# Designing a nanobody against the ADP-ribose pyrophosphatase YjhB

The target, YjhB from Kitasatospora: MHPNPLMPNPPARRVGGVVIAFNEAGDVLMVDPNYKDGWILPGGSAEKDEAPNEAAARHLLIETGLVLDLWELVAVDYAPVGEYPEGLNFVFNGGILKARQVDRIKTGEHLNGHRFVPMTELHEYAQPYQRQRIGQAWEARRDGKGLPLLIKGEPVG

The starting nanobody, numbered sequentially along its chain: QVQLVESGGGLVQPGGSLRLSCAASGFTSIPSQTNWYRQVPGQGLEWVTSIFSGGSIVYADSVKGRFTVSRDNPKSTVSLQMNSLKPEDTGVYYCMALSGASSGKEHWGQGTQVTVSS

Backbone model:
Amino acid sequence: MHPNPLMPNPPARRVGGVVIAFNEAGDVLMVDPNYKDGWILPGGSAEKDEAPNEAAARHLLIETGLVLDLWELVAVDYAPVGEYPEGLNFVFNGGILKARQVDRIKTGEHLNGHRFVPMTELHEYAQPYQRQRIGQAWEARRDGKGLPLLIKGEPVG
Amino acid sequence: QVQLVESGGGLVQPGGSLRLSCAASGFTSIPSQTNWYRQVPGQGLEWVTSIFSGGSIVYADSVKGRFTVSRDNPKSTVSLQMNSLKPEDTGVYYCMALSGASSGKEHWGQGTQVTVSS
Repeated sequence: MHPNPLMPNPPARRVGGVVIAFNEAGDVLMVDPNYKDGWILPGGSAEKDEAPNEAAARHLLIETGLVLDLWELVAVDYAPVGEYPEGLNFVFNGGILKARQVDRIKTGEHLNGHRFVPMTELHEYAQPYQRQRIGQAWEARRDGKGLPLLIKGEPVG
Repeated sequence: QVQLVESGGGLVQPGGSLRLSCAASGFTSIPSQTNWYRQVPGQGLEWVTSIFSGGSIVYADSVKGRFTVSRDNPKSTVSLQMNSLKPEDTGVYYCMALSGASSGKEHWGQGTQVTVSS
């Protein structure tokens, strides 16, 4: 292996995976973490050697008890340093949950609760960047416009 | 054509051990996630553990430290080693796999009985 002499130690980035899932009414599943203000999508950071879709699935399972096959990437959201280290959040489609799946949701230990939030009410629960992440990912998928790249929820194009 | 078959259940005294196997066939690719559930008498279906195709593992608090899940990809087998068994571990144990190919379809085995008799 021949390391690149111009950048032998490229900067590391945090990688995270999150899930957009809906109930049959079209409301989005959100969780209320006890360590953060505002409601967020289920998900979290990848461990070493963990792919972002597996990180999303693992956190979803821990946070809600849901077991979903997370193969469809619907957005990538670059987050410059802020409350968290600089990183990339991969947003996966969780699909439409059946009533039986919703009834079996169990809120994880470090969460205050879960909620299905109508798209029109996201501003009452989620910080602006979370609302934009959800809205931009959903609209792009609905309209067949390919995979959006976001910066803290804002589309780059 | 997709089939999961559990084996290894039986009767064991408290404190004993059992090893369950889940043999998979008919998948077009390695399942993204393989899960163990149990149906305990008087309770509903309870999640026990999950192993992901990349190797991540999660355990229910009730079994953590006593149960170990492992995967043998060449043999298409997921195993559950159960140690320090308690009467409350009694139940029918099912494996379930998500197909990684397209639909997120759940595939369930028929179950294997585990009885821990005090």

Every structure and every binding effect described here is computed by a model; none is an experimental finding.

## 1. Serine 50 to tyrosine

Problem. Ser50 of the binder lies in its second binding loop, CDR2. What happens when this small side chain gives way to a large aromatic one that can still hydrogen-bond?

Solution. The modelled interface deteriorates badly, and the starting design remains the reference. Ser50 makes only slight contact with target Leu61. Tyr50 hydrogen-bonds to the backbone of target Arg58, but its neighbours pay: Phe52 leaves Arg58, and Ser53 and Gly54 both lose their hydrogen bonds to target Glu54. The likely reason is size, with the bulky ring disturbing the loop around it.

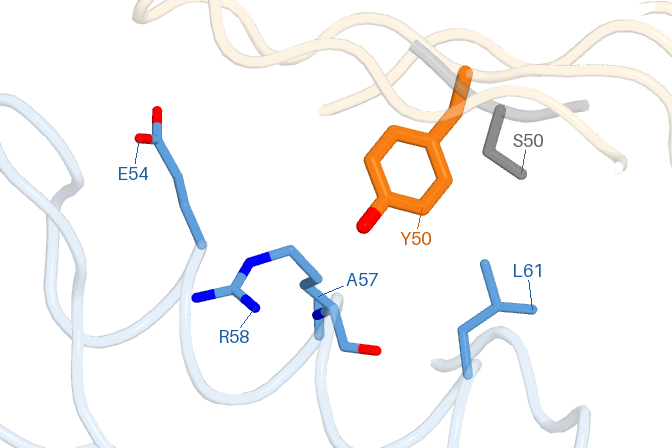
Serine 50 to tyrosine beside target Glu54, Ala57, Arg58 and Leu61, with the old side chain gray, the new one orange and the target blue. In every panel, a dashed line is a polar contact in that particular model; the text follows the consensus of the predictions, so the two can differ.

## 2. Serine 56 to asparagine, with valine 58 to tryptophan

Problem. Both residues are in CDR2. Can a larger polar group at 56 and a large aromatic one at 58 be accommodated together?

Solution. Predicted affinity falls steeply, so the reference stays as it is. In the reference, Ser56 hydrogen-bonds to target Glu50 and Val58 rests against target Arg58. With both replacements the model finds no placement it can trust, so the new contacts cannot be read. Added bulk may be to blame, but the pair cannot be separated.

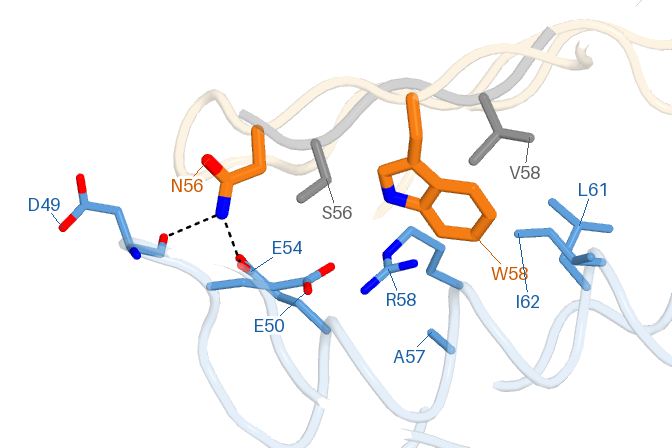
Serine 56 to asparagine and valine 58 to tryptophan, near target Glu50, Glu54, Arg58 and Leu61.

## 3. Serine 53 to isoleucine, with serine 102 to asparagine

Problem. One replacement puts a greasy side chain in CDR2; the other puts a larger polar one in CDR3, the third binding loop. Do they help, hurt or cancel?

Solution. The modelled interface is essentially unchanged, and the reference is kept. Ser53 gives up its hydrogen bond to target Glu54, since isoleucine has no polar group to offer and only grazes that residue. Meanwhile the backbone at Asn102 bonds with the backbone of target Asp69, and the binder's Asn35 settles against target Val67. Loss and gain may offset each other, though neither replacement is tested alone.

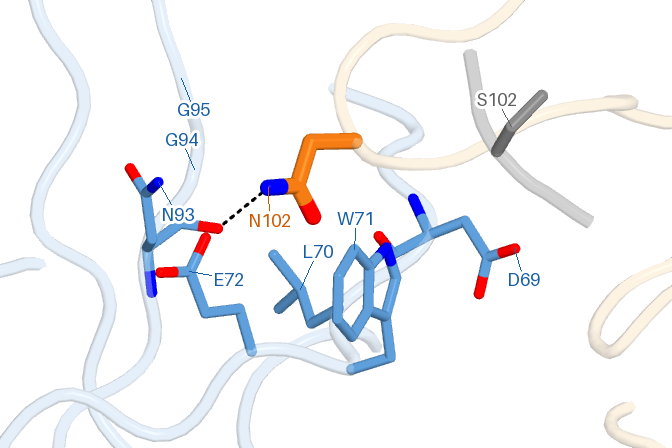
Serine 102 to asparagine near target Asp69 and Trp71, with the old binder laid onto the new pose.

## 4. Glycine 104 to alanine

Problem. Gly104 is in CDR3 and has no side chain. Does adding a single methyl group matter?

Solution. Predicted affinity falls, and the reference stands. The listed contacts do not say why: both glycine and alanine touch target Asp69 only lightly. Perhaps even this small increase in size is unwelcome.

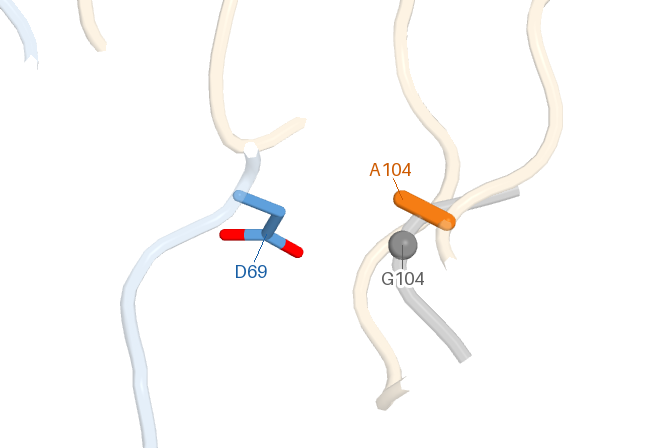
Glycine 104 to alanine beside target Asp69.

## 5. Glycine 104 to valine

Problem. Suppose the side chain at 104 is larger still, and branched. Does it find something useful to touch?

Solution. It does find a contact, yet the modelled interface deteriorates, and the reference is unchanged. Where Gly104 merely brushes target Asp69, Val104 presses against it. A greasy side chain against a charged one is a poor chemical match, which may be why the extra contact brings no benefit.

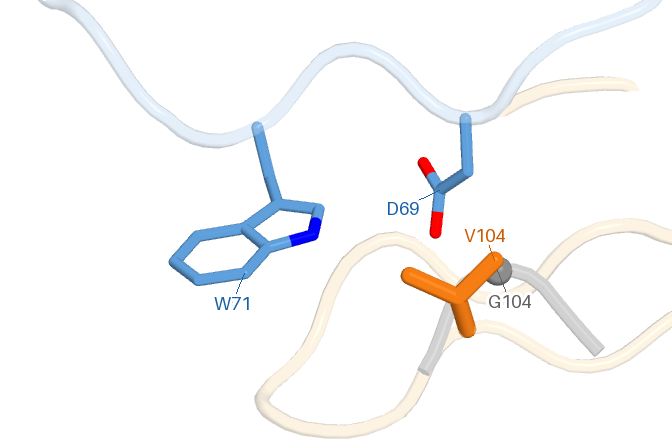
Glycine 104 to valine beside target Asp69 and Trp71.

## 6. Glycine 54 to serine

Problem. Gly54 sits in CDR2. What does a small hydroxyl-bearing side chain do here?

Solution. Predicted affinity rises, and this design becomes the reference. The backbone of Gly54 already hydrogen-bonds to target Glu54; Ser54 keeps that bond and adds a second to the same residue. There is a cost nearby, as Ser56 loses its hydrogen bond to target Glu50 and Val58 its contact with target Arg58. The extra polar partner for a charged glutamate plausibly outweighs this.

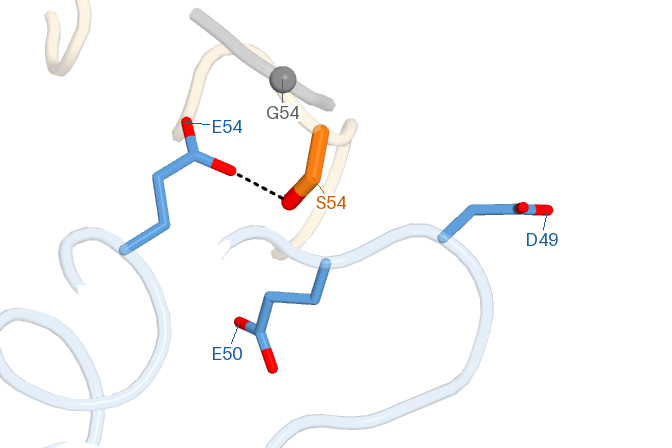
Glycine 54 to serine near target Asp49, Glu50 and Glu54.

## 7. Serine 54 to aspartate, with glycine 104 to leucine

Problem. Now CDR2 receives a negative charge at 54 while CDR3 receives a large greasy side chain at 104. How does the interface respond?

Solution. It deteriorates badly in the model, and the reference is retained. Ser54's two hydrogen bonds to target Glu54 and Gly104's light contacts with target Asp69 and Trp71 have no reliable successors, because the predicted placement is too uncertain to interpret. Aspartate facing a glutamate should be repelled, but leucine arrives at the same time, so the blame cannot be assigned.

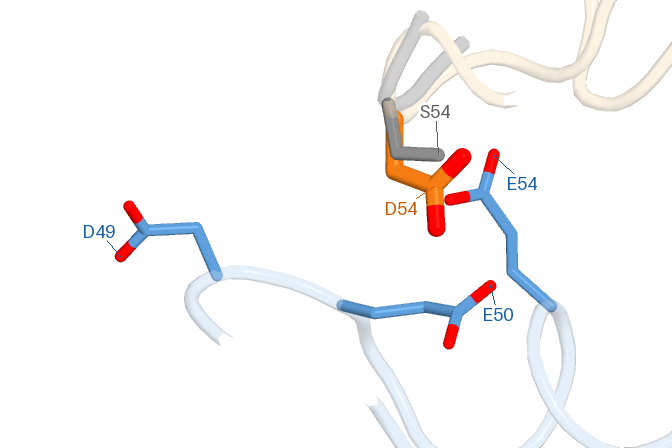
Serine 54 to aspartate near target Asp49, Glu50 and Glu54, with the variant laid onto the earlier design's pose.

## 8. Serine 56 to lysine, with leucine 98 to valine

Problem. A long, positively charged side chain enters CDR2, while a greasy residue in CDR3 is trimmed slightly. What is the combined effect?

Solution. Predicted affinity rises, and both replacements are carried into the new reference. Ser56 only grazes target Glu50 and Arg58; Lys56 lies along target Glu47 and Glu50 and forms a salt bridge with Glu47. Val98 keeps Leu98's contacts with target Val67 and Asp69, while Gln33 and Asn35 now reach Val67 and Val58 regains Arg58. A positive charge suits this acidic stretch, though the two replacements are not tested apart.

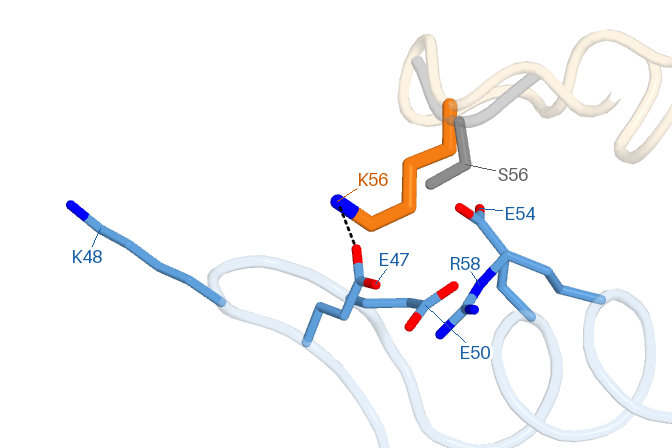
Serine 56 to lysine near target Glu47, Glu50 and Arg58.

## 9. Serine 50 to valine

Problem. Position 50 returns, this time with a compact greasy side chain. Is that easier to accept than tyrosine?

Solution. No: the modelled interface again deteriorates badly, and the reference holds. Val50 gains a firm contact with target Leu61, while Ser32 bonds to target Asp69 and Gln33 to the backbone of target Leu68. Against that, Phe52 leaves Leu61, and Gln33 and Val98 leave target Val67. As with tyrosine, a side chain larger than serine seems to unsettle its surroundings.

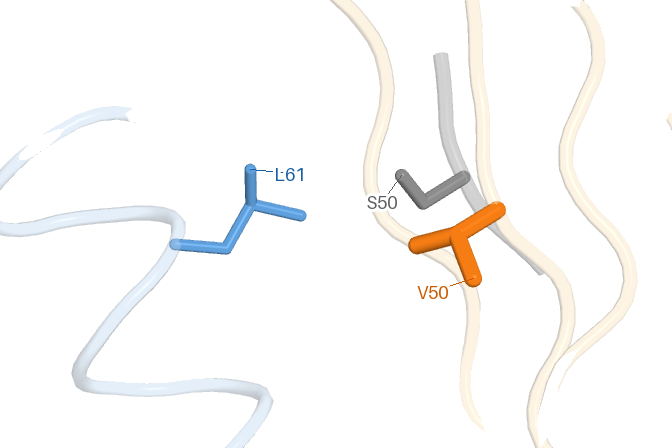
Serine 50 to valine beside target Leu61.

## 10. Isoleucine 57 to lysine

Problem. Ile57 belongs to CDR2. Can a positive charge here exploit the acidic residues nearby?

Solution. Predicted affinity stays about level, so the reference does not change. Neither isoleucine nor lysine holds a steady contact with the target. Elsewhere, Gly100's backbone bonds to target Trp71 and Glu106 forms a salt bridge with target Arg104, without visible profit. A charge that meets no partner has little to contribute.

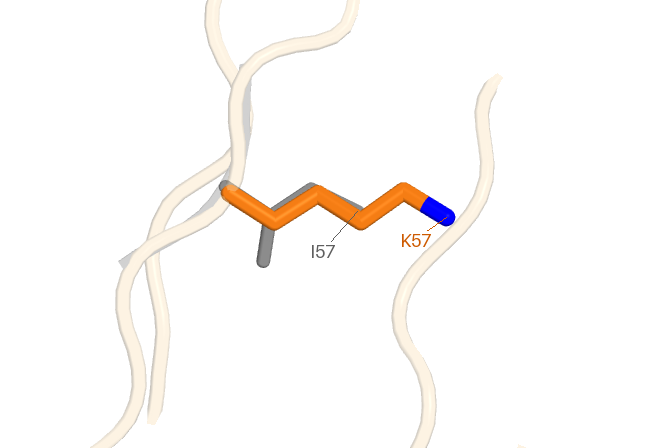
Isoleucine 57 to lysine, with no target residue close enough to be drawn.

## 11. Phenylalanine 52 to isoleucine, with glycine 104 to glutamine

Problem. CDR2 loses an aromatic ring and CDR3 gains a long polar side chain. Does the exchange balance?

Solution. It roughly does: the modelled interface neither improves nor deteriorates, and the reference remains. Phe52 covers target Glu54, Ala57, Arg58 and Leu61, whereas the smaller Ile52 reaches only Glu54 and Arg58. Gln104 replaces glycine's backbone hydrogen bond to target Asp69 with a side-chain bond to that residue's backbone, and also touches target Leu68. Polar contact at 104 may compensate for lost coverage at 52, but only the pair is tested.

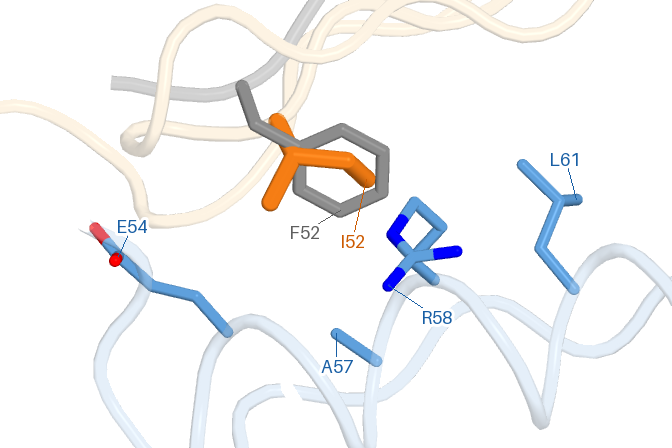
Phenylalanine 52 to isoleucine near target Glu54, Ala57, Arg58 and Leu61.

## 12. Serine 99 to aspartate

Problem. Ser99 is in CDR3. What does a negative charge do at this point?

Solution. Predicted affinity falls, and the reference is kept. Both serine and aspartate touch target Asp69 only lightly, but aspartate brings like charge towards it, a plausible handicap. Ser32's new hydrogen bond to Asp69 and Glu106's salt bridge with target Arg104 do not rescue the design, and Lys56 loses its contact along target Glu47.

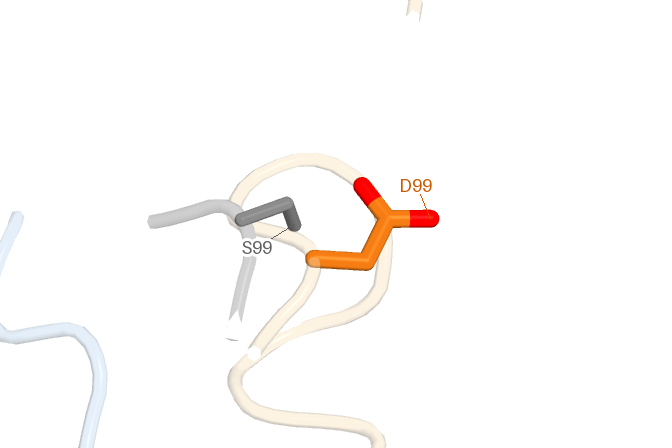
Serine 99 to aspartate, with the old binder laid onto the new pose and no target residue close enough to be drawn.

## 13. Serine 99 to glycine

Problem. At the same position, what if the side chain is removed altogether?

Solution. The modelled interface improves, and Gly99 enters the reference. Its own contact with target Asp69 is as slight as serine's. The one recorded gain is Ser103 settling against target Trp71; how a smaller residue at 99 would bring that about, the contacts do not show.

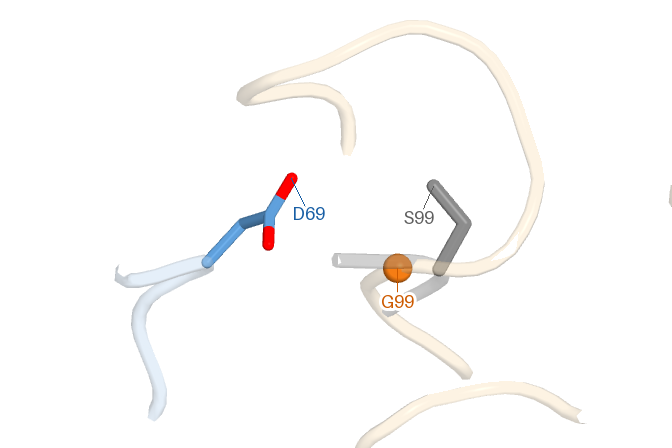
Serine 99 to glycine beside target Asp69.

## 14. Methionine 96 to valine, with glycine 104 to alanine

Problem. Two CDR3 positions change by small steps, one side chain shortened and one extended. Are such modest replacements tolerated?

Solution. They are not: predicted affinity falls steeply, and the reference stands. Met96 rests on target Val67, but the shorter Val96 has no steady contact. Ala104 loses glycine's backbone hydrogen bond to target Asp69, and Ser103 leaves target Trp71. Alanine at 104 also does worse alone, in an earlier reference, but the share due to each replacement here is unknown.

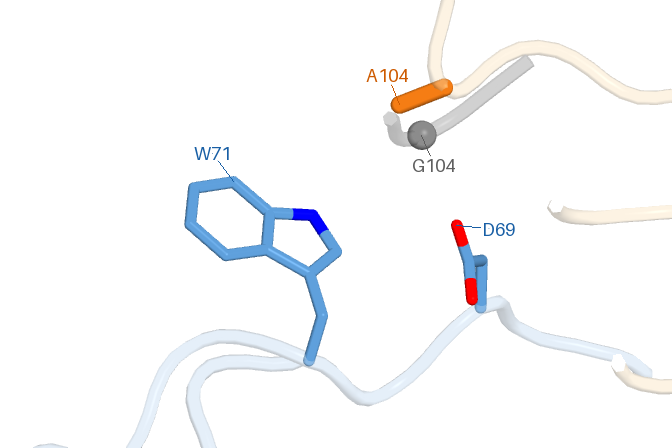
Glycine 104 to alanine beside target Asp69 and Trp71.

## 15. Valine 98 to alanine

Problem. Val98 is another greasy CDR3 residue. How much of its side chain is needed?

Solution. More than alanine provides: the modelled interface deteriorates badly, and the reference is unchanged. Val98 sits against target Val67 and Asp69; Ala98 only skims Val67, and Ser103 loses target Trp71. Alanine is probably too small to fill the space.

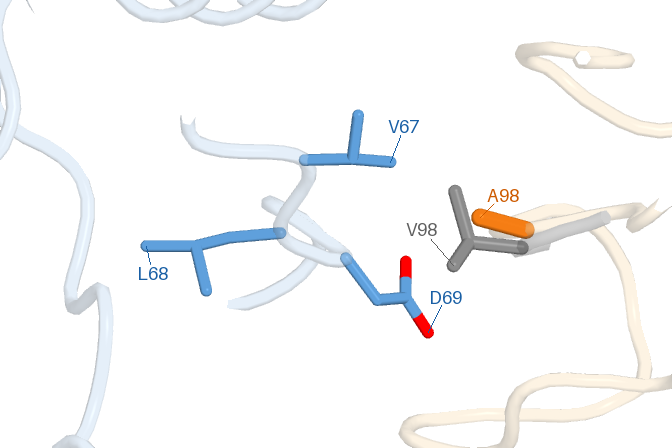
Valine 98 to alanine near target Val67, Leu68 and Asp69.

## 16. Serine 54 to glycine

Problem. This replacement restores the starting residue at 54. Does the hydroxyl group still matter in the present reference?

Solution. Apparently little: predicted affinity is about the same, and the reference keeps Ser54. Gly54 retains the backbone hydrogen bond to target Glu54 but loses the side-chain one. Ser53's backbone now bonds to Glu54 and Lys56 touches target Arg58, while Phe52 leaves Glu54 and Leu61. The new contacts may make up for those lost.

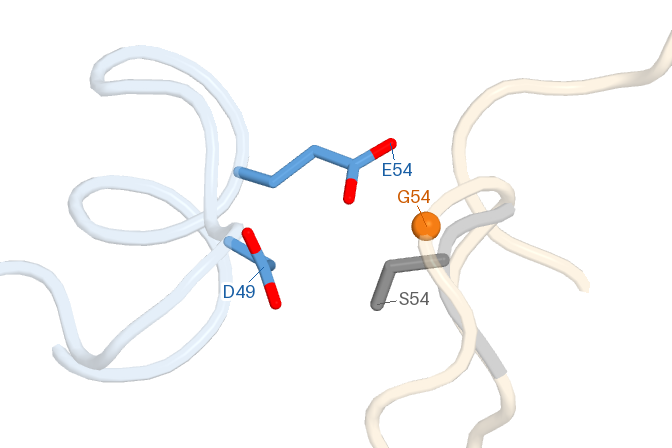
Serine 54 to glycine near target Asp49 and Glu54.

## 17. Serine 53 to tyrosine

Problem. Can a large aromatic side chain at CDR2 position 53 capture more of the target?

Solution. It captures nothing extra, and the modelled interface holds steady, leaving the reference in place. Tyr53, like Ser53, only brushes target Glu54. Glu106 gains a salt bridge with target Arg104, while Val58 loses target Leu61. The position seems exposed enough to accept size without rewarding it.

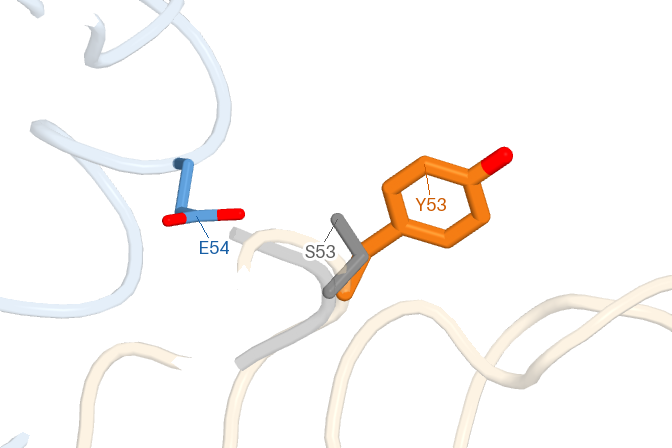
Serine 53 to tyrosine beside target Glu54.

## 18. Valine 98 to asparagine

Problem. Asparagine is closer to valine in size than alanine is, but polar. Does it serve at 98?

Solution. Predicted affinity falls, and the reference is retained. Asn98 has only light contact with target Val67, Leu68 and Asp69, and Gln33, Asn35 and Met96 all come away from Val67. New contacts from Lys56 to target Arg58 and Val58 to target Ile62 do not compensate. A polar group is a poor partner for greasy Val67.

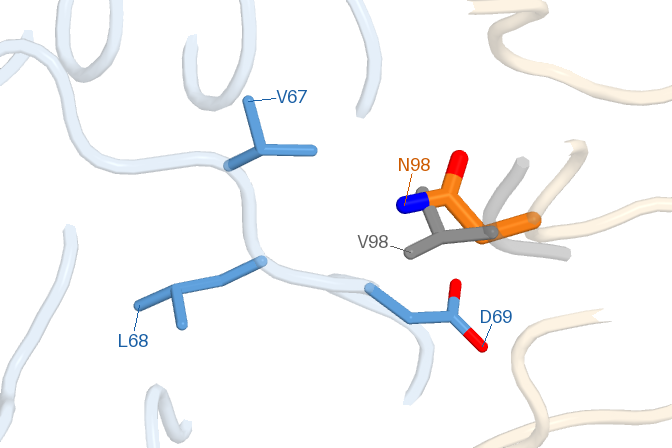
Valine 98 to asparagine near target Val67, Leu68 and Asp69.

## The final design

The best design overall is the one from section 13, which carries Ser54, Lys56, Val98 and Gly99. Its predicted affinity is far above that of the starting nanobody.

The final sequence: QVQLVESGGGLVQPGGSLRLSCAASGFTSIPSQTNWYRQVPGQGLEWVTSIFSSGKIVYADSVKGRFTVSRDNPKSTVSLQMNSLKPEDTGVYYCMAVGGASSGKEHWGQGTQVTVSS

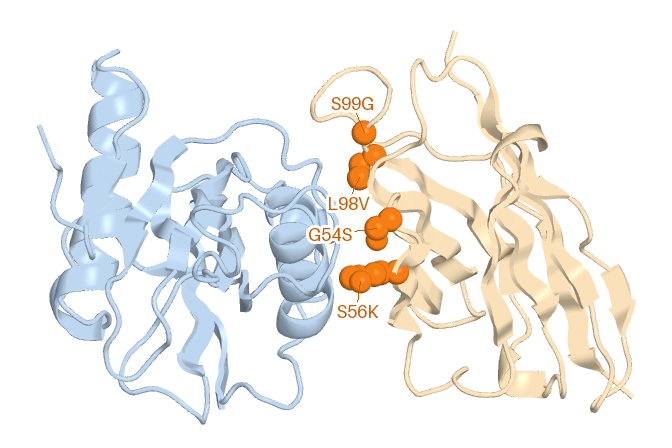
The whole final complex, target pale blue and binder pale orange, with the side chains that differ from the start as orange spheres.

## What this target wants from a binder

The predictions favor a greasy CDR3 contact on target Val67 and Asp69. Position 98 wants a mid-sized non-polar side chain such as valine; alanine and asparagine both do worse. Methionine at 96 also serves Val67, though its replacement is tested only alongside another.

Against the acidic stretch from Glu47 to Glu54, the predictions favor hydrogen-bonding groups and positive charge. Lysine at 56 fits, with the caveat that it arrives together with Val98. Position 54 suits serine or glycine, and its backbone bond to Glu54 persists with either.

Small residues are favored at three places: serine at 50, glycine at 99 and glycine at 104, where alanine and valine each do worse alone. Phenylalanine at 52 gives broad coverage, but isoleucine is tolerated when glutamine accompanies it at 104. Positions 53 and 57 offer little to gain.

What to avoid, on these predictions, is bulk at 50, negative charge at 99 near target Asp69, and any trade that wins one new contact while loosening its neighbours.